Antibody variants against a Lachnospiraceae mRNA interferase

The target was an mRNA interferase, a type of RNA-cleaving enzyme, from an unclassified Lachnospiraceae bacterium.

Target sequence, possibly a single domain: MIETGGIYHISQNELPTGHEIWSNRPGIVISSNESLQTEGTVKIVYVSSKDRNRPNSVRISDKSFFHKNRGKKYREHIALCSQIHTVDKCRLESFYGKVSGKELKEIESAVKQTLF

The binder was an antibody Fv, numbered sequentially along each chain.

Starting sequences: VH: QVQLQQPGAELVRPGASVKLSCKASGYILRAPVSNWFKQRPDQGLEWIGRIHIHFDITHYNQKFKDKAILTVDRSSSTAYMQLSSLTSEDSAVYYCTRRIYHYEDGEIKDYWGQGTSVTVSS VL: DVVMTQTPLSLPVSLGDQASISCRSSQTLVYSNGETGLHWYLQKPGQSPKLLIYKASNLASGVPDRFSGSGSGTDFTLKISRVEAEDLGVYFCSQRINYPITFGGGTKLEIK

Predicted complex (target, then binder):
């Protein structure tokens, strides 16, 4: 089940729609669970491995990502909350993990500060 | 270990319909998109369509839009493909597949069912 | 539709030989992020296809390093440095960058 705070692979648009600036990356679902039931699209923020010095960035713990059956490798995971993206539901593919409750609150706050 | 289970064979009559199942279990449940392929001897592999298991959203190859219907039972993690108005041209092996993308190393893993051999004969 | 053209259709070899298989696409297979959407599969008799090389040049898990992939844009090559009996079967190239997903016609690697 796809839910708020879930981290998914956001595929490049392999379908006859849309232009994609940010694709083939992890995205964190920020749509409410109610919107996920009724909307054809999902609101997300992308995760980057690089510090971009952008406002309203939130650090996501490596523990929020599923790493089963892998050699351990720490990476930075930065939620880019200053840029909210709307993607078709069909682009949400592999499940990567879920942000903690604390992380979700930080993302929510950062997103709200992005909206005027 | 087989994580996508398909029936091995189906023998059907021309003009009938058949509903092929593909049951997922284990790790591949993390990949919510099921793709279907047709393979006939000497004609290679053809993509039929895809279904997003969570959202029940389908996309079809236009060649198959009047032949195949993809559905899902989320409670049993089973995808289905119904083929209608069967002719000898529909005799083939049909595969269901899922793809896992790995974020950290960029690896792609494809999981293929064993295939269902459909034979249309009178 | 993106047309995928493989050559040769049949490739008879002796064990230990090098083998080379070509795949050409009717359109570029480069995603907007620079990645290449060309994949290679091996289908052994009686089995489903198995991913061998992804994104043109990356070996799938468990694939021996005698396999290599190269190319970009529209022209791609799969090479086997020393053919072993377990490598026999039909090789397919495939693209998923544009729908419908399409495959090459296949190359049968077989013993002379």
């Amino acid at each position: 089940m796809i839910e708020t705070g879930g981290i998914y692979h956001i595929s490049q648009n392999e379908l006859p729609t849309g232009h994609e600036i940010w694709s083939n990356r992890p995205g964190i679902v920020i749509s409410s669970n109610e919107s996920l039931q009724t909307e054809g699209t999902v609101k997300i923020v992308y995760v980057s491995s690089k510090d971009r010095n952008r406002p309203n960035s939130v650090r996501i713990s490596d523990k929020s990502f599923f790493h089963k059956n892998r050699g351990k490798k720490y990476r930075e995971h930065i939620a880019l909350c200053s840029q909210i993206h709307t993607v078709d539901k069909c682009r949400l593919e592999s499940f990567y993990g879920k942000v903690s409750g604390k992380e979700l609150k930080e993302i929510e706050s950062a997103v709200k500060q992005t909206l005027f | 270990q087989v994580q996508l289970q398909q029936p091995g064979a189906e023998l059907v009559r021309p003009g009938a319909s058949v509903k092929l199942s593909c049951k997922a279990s284990g790790y591949i449940l993390r990949a919510p998109v099921s793709n279907w392929f047709k393979q006939r001897p000497d004609q290679g592999l053809e993509w039929i369509g895809r279904i997003h298991i969570h959202f029940d959203i389908t996309h079809y190859n236009q060649k198959f839009k009047d032949k195949a219907i993809l559905t899902v039972d989320r409670s049993s993690s089973t995808a289905y493909m119904q083929l209608s108005s069967l002719t000898s041209e529909d005799s083939a092996v049909y595969y269901c597949t899922r793809r896992i993308y790995h974020y950290e190393d960029g690896e792609i893993k494809d999981y293929w069912g064993q295939g269902t051999s459909v034979t249309v004969s009178s | 539709d993106v047309v995928m053209t493989q050559t040769p259709l049949s490739l008879p070899v002796s064990l230990g030989d090098q083998a080379s298989i070509s795949c050409r696409s009717s359109q570029t297979l480069v995603y907007s992020n620079g990645e290449t959407g060309l994949h290679w599969y091996l289908q052994k008799p009686g089995q489903s296809p198995k991913l061998l090389i992804y994104k043109a040049s990356n070996l799938a898990s468990g694939v021996p390093d005698r396999f290599s992939g190269s190319g970009s844009g529209t022209d791609f090559t799969l090479k086997i440095s020393r053919v072993e009996a377990e490598d026999l079967g039909v090789y397919f190239c495939s693209q998923r960058i544009n729908y419908p997903i399409t495959f090459g016609g296949g190359t049968k690697l077989e013993i002379k």

The site was mostly loops and took in the target's N-terminus, Q12 to L15, F65 to H77 and D88 to Y96. All structures and changes in binding were computed, and none was measured. Each variant was compared with the parent sequence, the best design up to that point.

1. Heavy-chain R30Q/light-chain Y31L changed the first binding loop of each chain. R30 had rested against target F66, with a backbone hydrogen bond to F95, while Y31 lay against target Q12. The prediction was a better binder, and it became the parent sequence. Both new residues kept those contacts, but the pose shifted, and heavy-chain R50 lost its salt bridge to target E14. The contacts did not explain the gain, and neither swap could be credited alone.

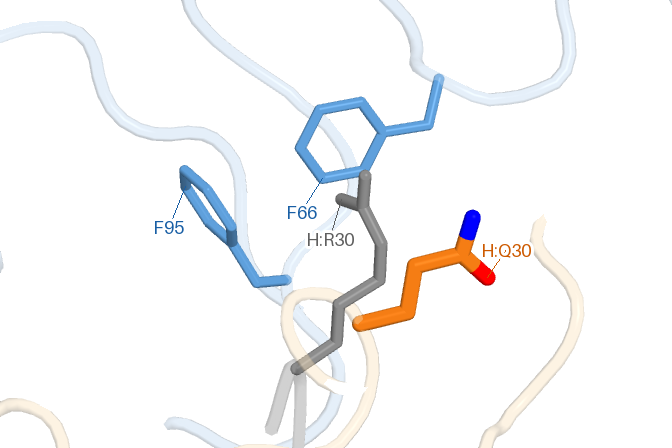
Heavy-chain R30Q beside target F66 and F95, with the old side chain gray, the new one orange and target residues blue. Only one of the repeated predictions is pictured each time, with dashes for its possible hydrogen bonds; the text follows the consensus of the predictions, so the two can differ.

2. In heavy-chain Q30V/Y101T/Y103S, Q30 had met target F66 and F95, and Y101, in CDR-H3, had touched H9 and E93. Y103 had nestled among target P26, F65, H77 and Y96, hydrogen-bonding to H77. Together, the swaps compromised predicted affinity. V30 kept its contacts and T101 lost E93, while S103 retained only Y96. Removing the ring at 103 was the likeliest cause, though it was not isolated here.

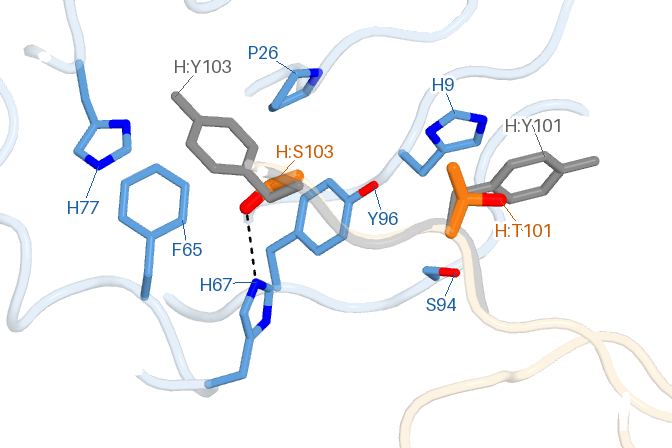
Heavy-chain Y101T/Y103S with target H9, P26, F65, H77 and Y96.

3. Light-chain E35D/N98L/Y99R replaced a hydrogen-bond partner of target N24 and two CDR-L3 residues, N98 grazing target E14 and Y99 grazing N13 and E93. Modelled binding was on par with the parent sequence, which stayed in place. D35 kept the hydrogen bond, L98 brushed target N13, and R99 formed a salt bridge with E14. An exposed charge pair may earn little, since water already solvates both partners well.

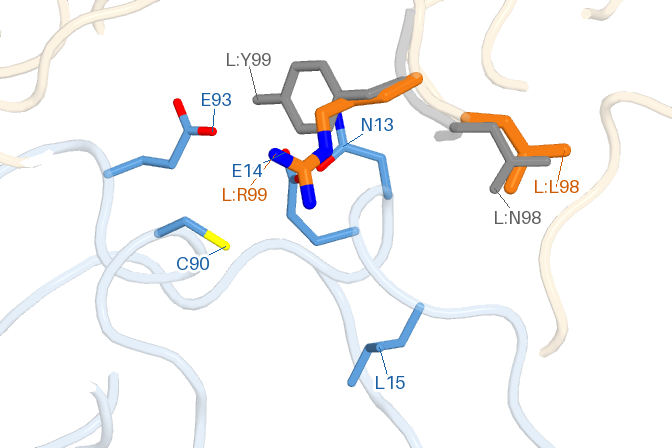
Light-chain N98L/Y99R near target N13, E14 and E93.

4. Heavy-chain K109E reversed the charge of a CDR-H3 residue that had no lasting contact with the target. The outcome was no real change in predicted binding, and the swap was dropped. E109 formed a salt bridge with target K68, but light-chain hydrogen bonds to target E20 and N24 disappeared, perhaps cancelling any benefit.

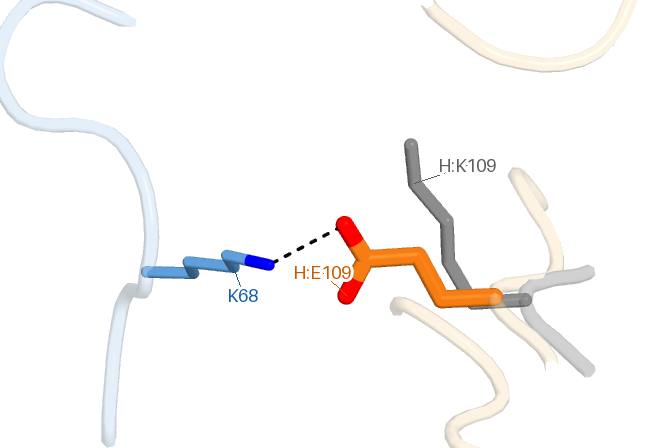
Heavy-chain K109E and target K68.

5. Heavy-chain Y103G removed the side chain that sat among target P26, F65, H77 and Y96. For predicted binding, this was severely detrimental. Glycine only skimmed Y96, and the hydrogen bond to H77 was gone. This single swap showed that the tyrosine mattered, probably because its ring covered a largely aromatic patch and offered a polar tip. Glycine may also have loosened the loop.

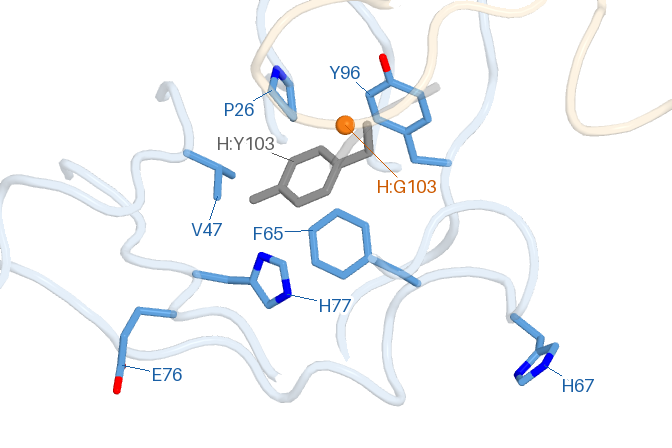
Heavy-chain Y103G with target P26, F65, H77 and Y96.

6. Heavy-chain P32L replaced a CDR-H1 proline lying against target E93 and S94. The model indicated a better binder, and the swap was carried forward. Leucine reached target I2 and Y8, kept E93 and added a backbone-to-backbone hydrogen bond with it. Two benefits were plausible: the longer side chain covered a hydrophobic surface, and the backbone gained the amide hydrogen that proline lacks.

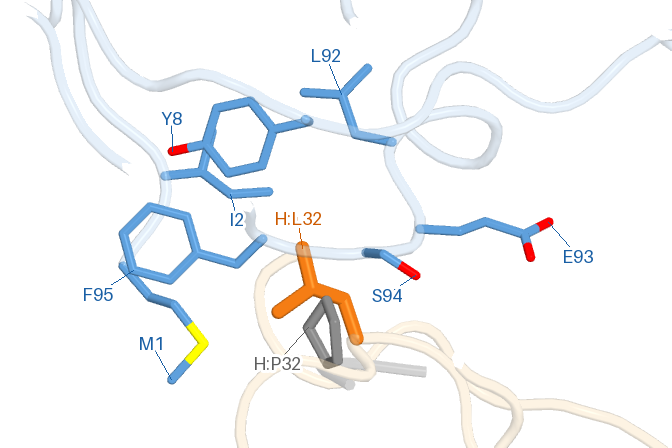
Heavy-chain P32L among target I2, Y8, E93 and S94.

7. Next came heavy-chain H52N/light-chain L31Y. H52, in CDR-H2, had pressed against target C90 and hydrogen-bonded to the L92 backbone, while L31 had only brushed Q12. With both introduced, computed affinity was badly compromised. Y31 made fuller contact with Q12, but N52 lost the hydrogen bond and merely skimmed K89, C90 and L92. Suspicion fell on the shorter asparagine, which apparently could not replace the histidine ring.

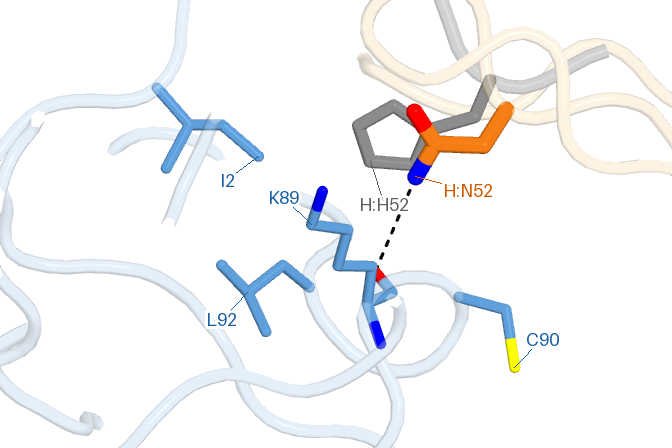
Heavy-chain H52N facing target K89, C90 and L92.

8. Light-chain P100A changed a CDR-L3 proline that made no persistent target contact. The variant was predicted to bind more tightly and became the parent sequence. Alanine also stayed clear of the target, but light-chain N98 now met target E14, and heavy-chain E104 met K72. The effect was presumably indirect, perhaps because a less constrained loop settled differently.

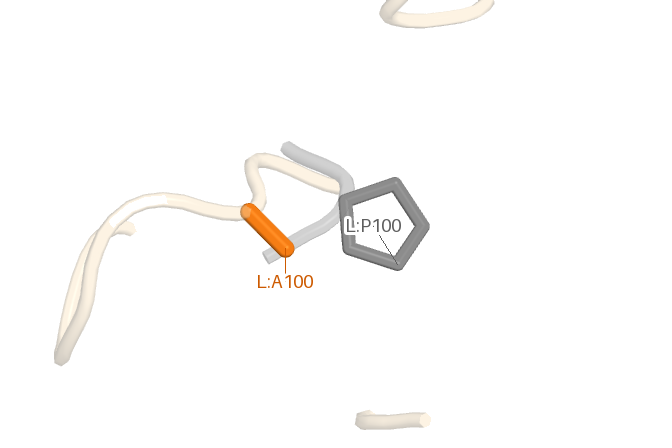
Light-chain P100A, with no target residue near enough to draw.

9. Heavy-chain Y101W/E104R came with light-chain R96F. Y101 had touched target H9 and E93, E104 had lain along R70, K72 and R75, and R96 had a backbone-mediated hydrogen bond with Q12. The outcome was no real change in modelled binding, so none was kept. W101 retained H9 and its backbone bonds to target S94 and Y96, R104 only grazed G71 and R75, and F96 lost contact. Light-chain S32 newly reached target P16 and W22, possibly compensating.

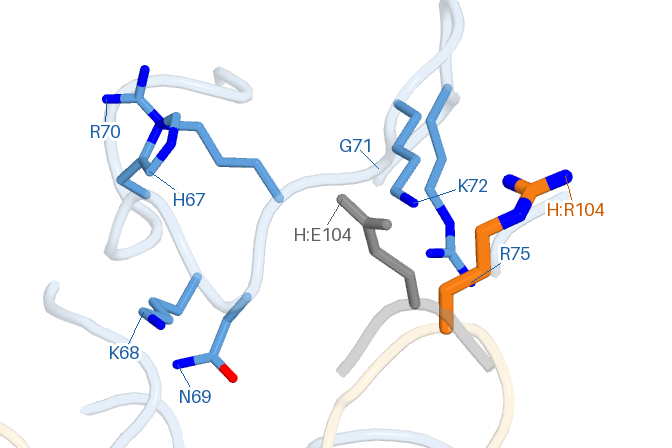
Heavy-chain E104R near target R70, G71, K72 and R75.

10. Heavy-chain Y101A trimmed away the ring beside target H9 and E93, at a position whose backbone bonded to S94 and Y96. For predicted binding, the swap was neutral, and the parent sequence stood. Alanine still touched H9 and kept the bond to Y96, though it lost E93 and the bond to S94. Unlike Y103, this tyrosine seemed to contribute little through its ring.

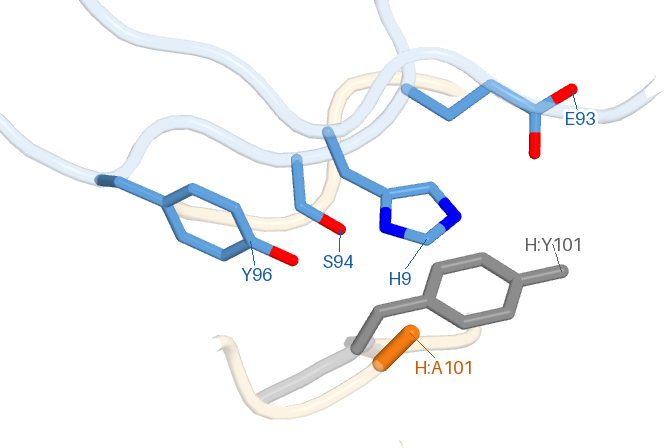
Heavy-chain Y101A with target H9, E93, S94 and Y96.

11. Heavy-chain L29P/I53L/D56G changed a CDR-H1 residue that brushed target M1 and two CDR-H2 residues without stable target contacts. This was probably a better binder by prediction, and all three swaps were carried forward. P29 only grazed target F95, and L53 and G56 remained out of contact. Elsewhere, heavy-chain L32 gained target S94, and light-chain N98 and Y99 gained N13. Proline and glycine may have reshaped the loops, but no single swap could be credited.

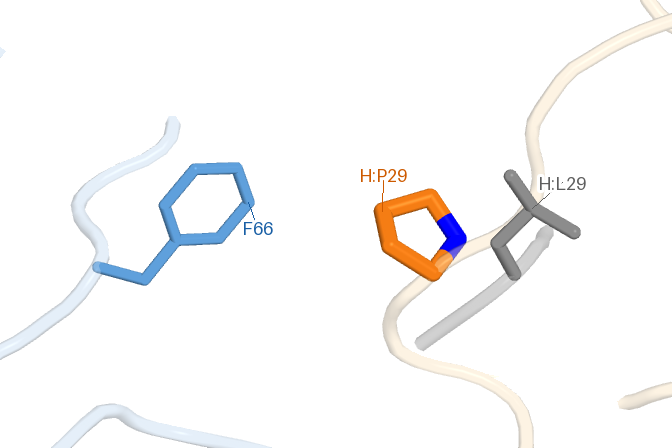
Heavy-chain L29P near target F66.

12. Light-chain L31Y, on its own, restored the starting tyrosine where leucine lay against target Q12. Predicted affinity was conserved, and leucine stayed. Tyrosine met the same Q12, while light-chain N98 traded its packing against target N13 for backbone hydrogen bonds. The position appeared to accept either residue, which strengthened the case against H52N in variant 7.

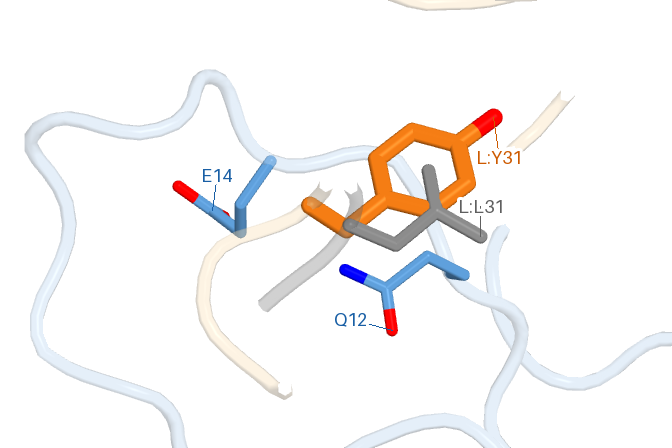
Light-chain L31Y beside target Q12 and E14, with the old binder overlaid on the new pose.

13. Heavy-chain H52I/Y103L placed aliphatic side chains at two ring positions. H52 had engaged target C90 and the L92 backbone, and Y103 had engaged P26, F65, R75, H77 and Y96. The variant was modelled as far looser than the parent sequence. I52 kept C90 but lost the bond to L92. L103 kept P26, F65 and Y96 and reached N69, but lost R75 and H77, hydrogen bond included. Hydrophobic bulk apparently could not stand in for polar rings, although the blame could not be divided.

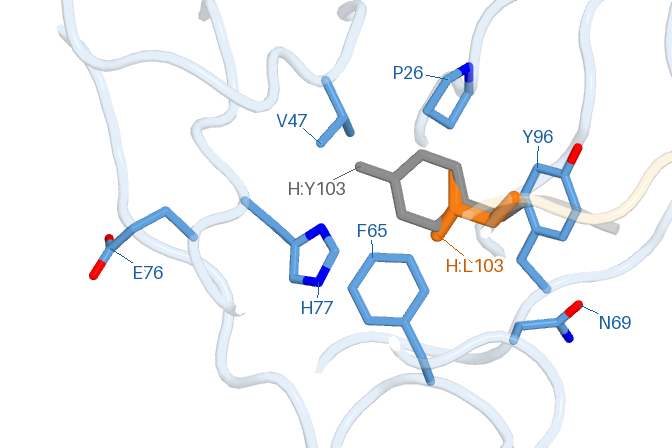
Heavy-chain Y103L with target P26, F65, N69, H77 and Y96.

14. Light-chain N98G removed a side chain resting against target N13. The outcome was no real change in computed binding, and the swap was not kept. Glycine made only glancing contact with target Q12, N13 and E14. As in variant 3, the asparagine looked dispensable.

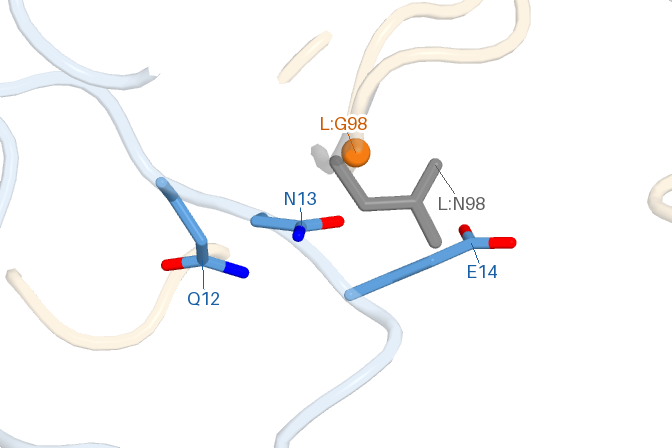
Light-chain N98G beside target Q12, N13 and E14.

15. Heavy-chain V33A came with light-chain L31F/R96E. V33 had touched target E93 and L31 had touched Q12, while R96 had bonded to the Q12 backbone and formed a salt bridge with E93. For predicted binding, the combination was detrimental. F31 spread across target Q12, N13 and E14, but A33 hardly reached E93 and E96 lost contact. Heavy-chain R50 also lost its E93 salt bridge and its bond to the C90 backbone. Disruption around E93 was the likely cause, with no swap isolated.

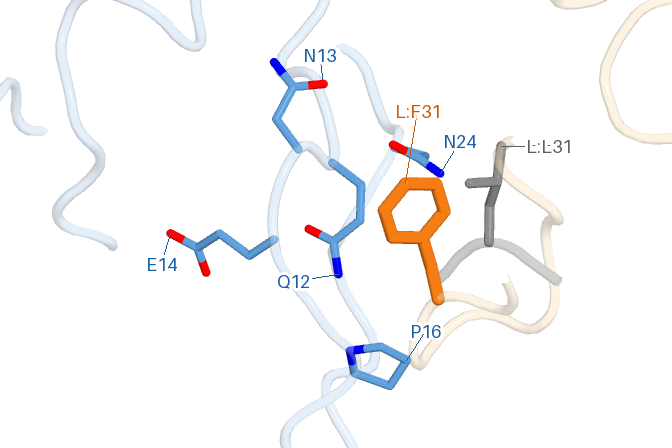
Light-chain L31F with target Q12, N13 and E14.

The best design was variant 11, carrying heavy-chain L29P/R30Q/P32L/I53L/D56G and light-chain Y31L/P100A. It was predicted to bind far better than the start, with a confidently modelled interface.

Final sequences: VH: QVQLQQPGAELVRPGASVKLSCKASGYIPQALVSNWFKQRPDQGLEWIGRIHLHFGITHYNQKFKDKAILTVDRSSSTAYMQLSSLTSEDSAVYYCTRRIYHYEDGEIKDYWGQGTSVTVSS VL: DVVMTQTPLSLPVSLGDQASISCRSSQTLVLSNGETGLHWYLQKPGQSPKLLIYKASNLASGVPDRFSGSGSGTDFTLKISRVEAEDLGVYFCSQRINYAITFGGGTKLEIK

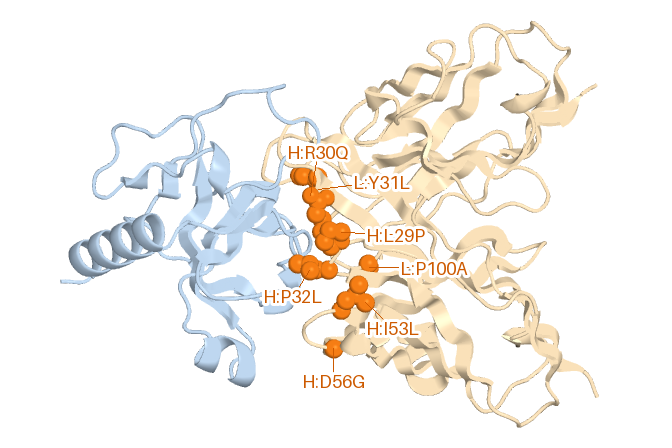
The final complex, with the target pale blue, the binder pale orange and side chains that differ from the start as orange spheres.

For this target, the predictions favored a tyrosine at heavy-chain 103, covering target P26, F65 and Y96 and hydrogen-bonding to H77. They favored leucine over proline at heavy-chain 32, reaching target I2 and Y8 with a backbone free to bond to E93. Histidine at heavy-chain 52 appeared to suit target C90 and the L92 backbone. Target E93 seemed best served by heavy-chain V33 and the positive charges of heavy-chain R50 and light-chain R96, though R50 was never swapped and R96F was tolerated in one combination. Away from the contacts, light-chain A100 was favored, as was the heavy-chain set P29, L53 and G56.

Heavy-chain 101 and light-chain 31 and 98 were permissive in the models, and new salt bridges to target E14 or K68 brought no net gain. The predictions argued against shrinking heavy-chain Y103, replacing either it or H52 with a side chain lacking a polar ring, and stripping away the binder's contacts with target E93.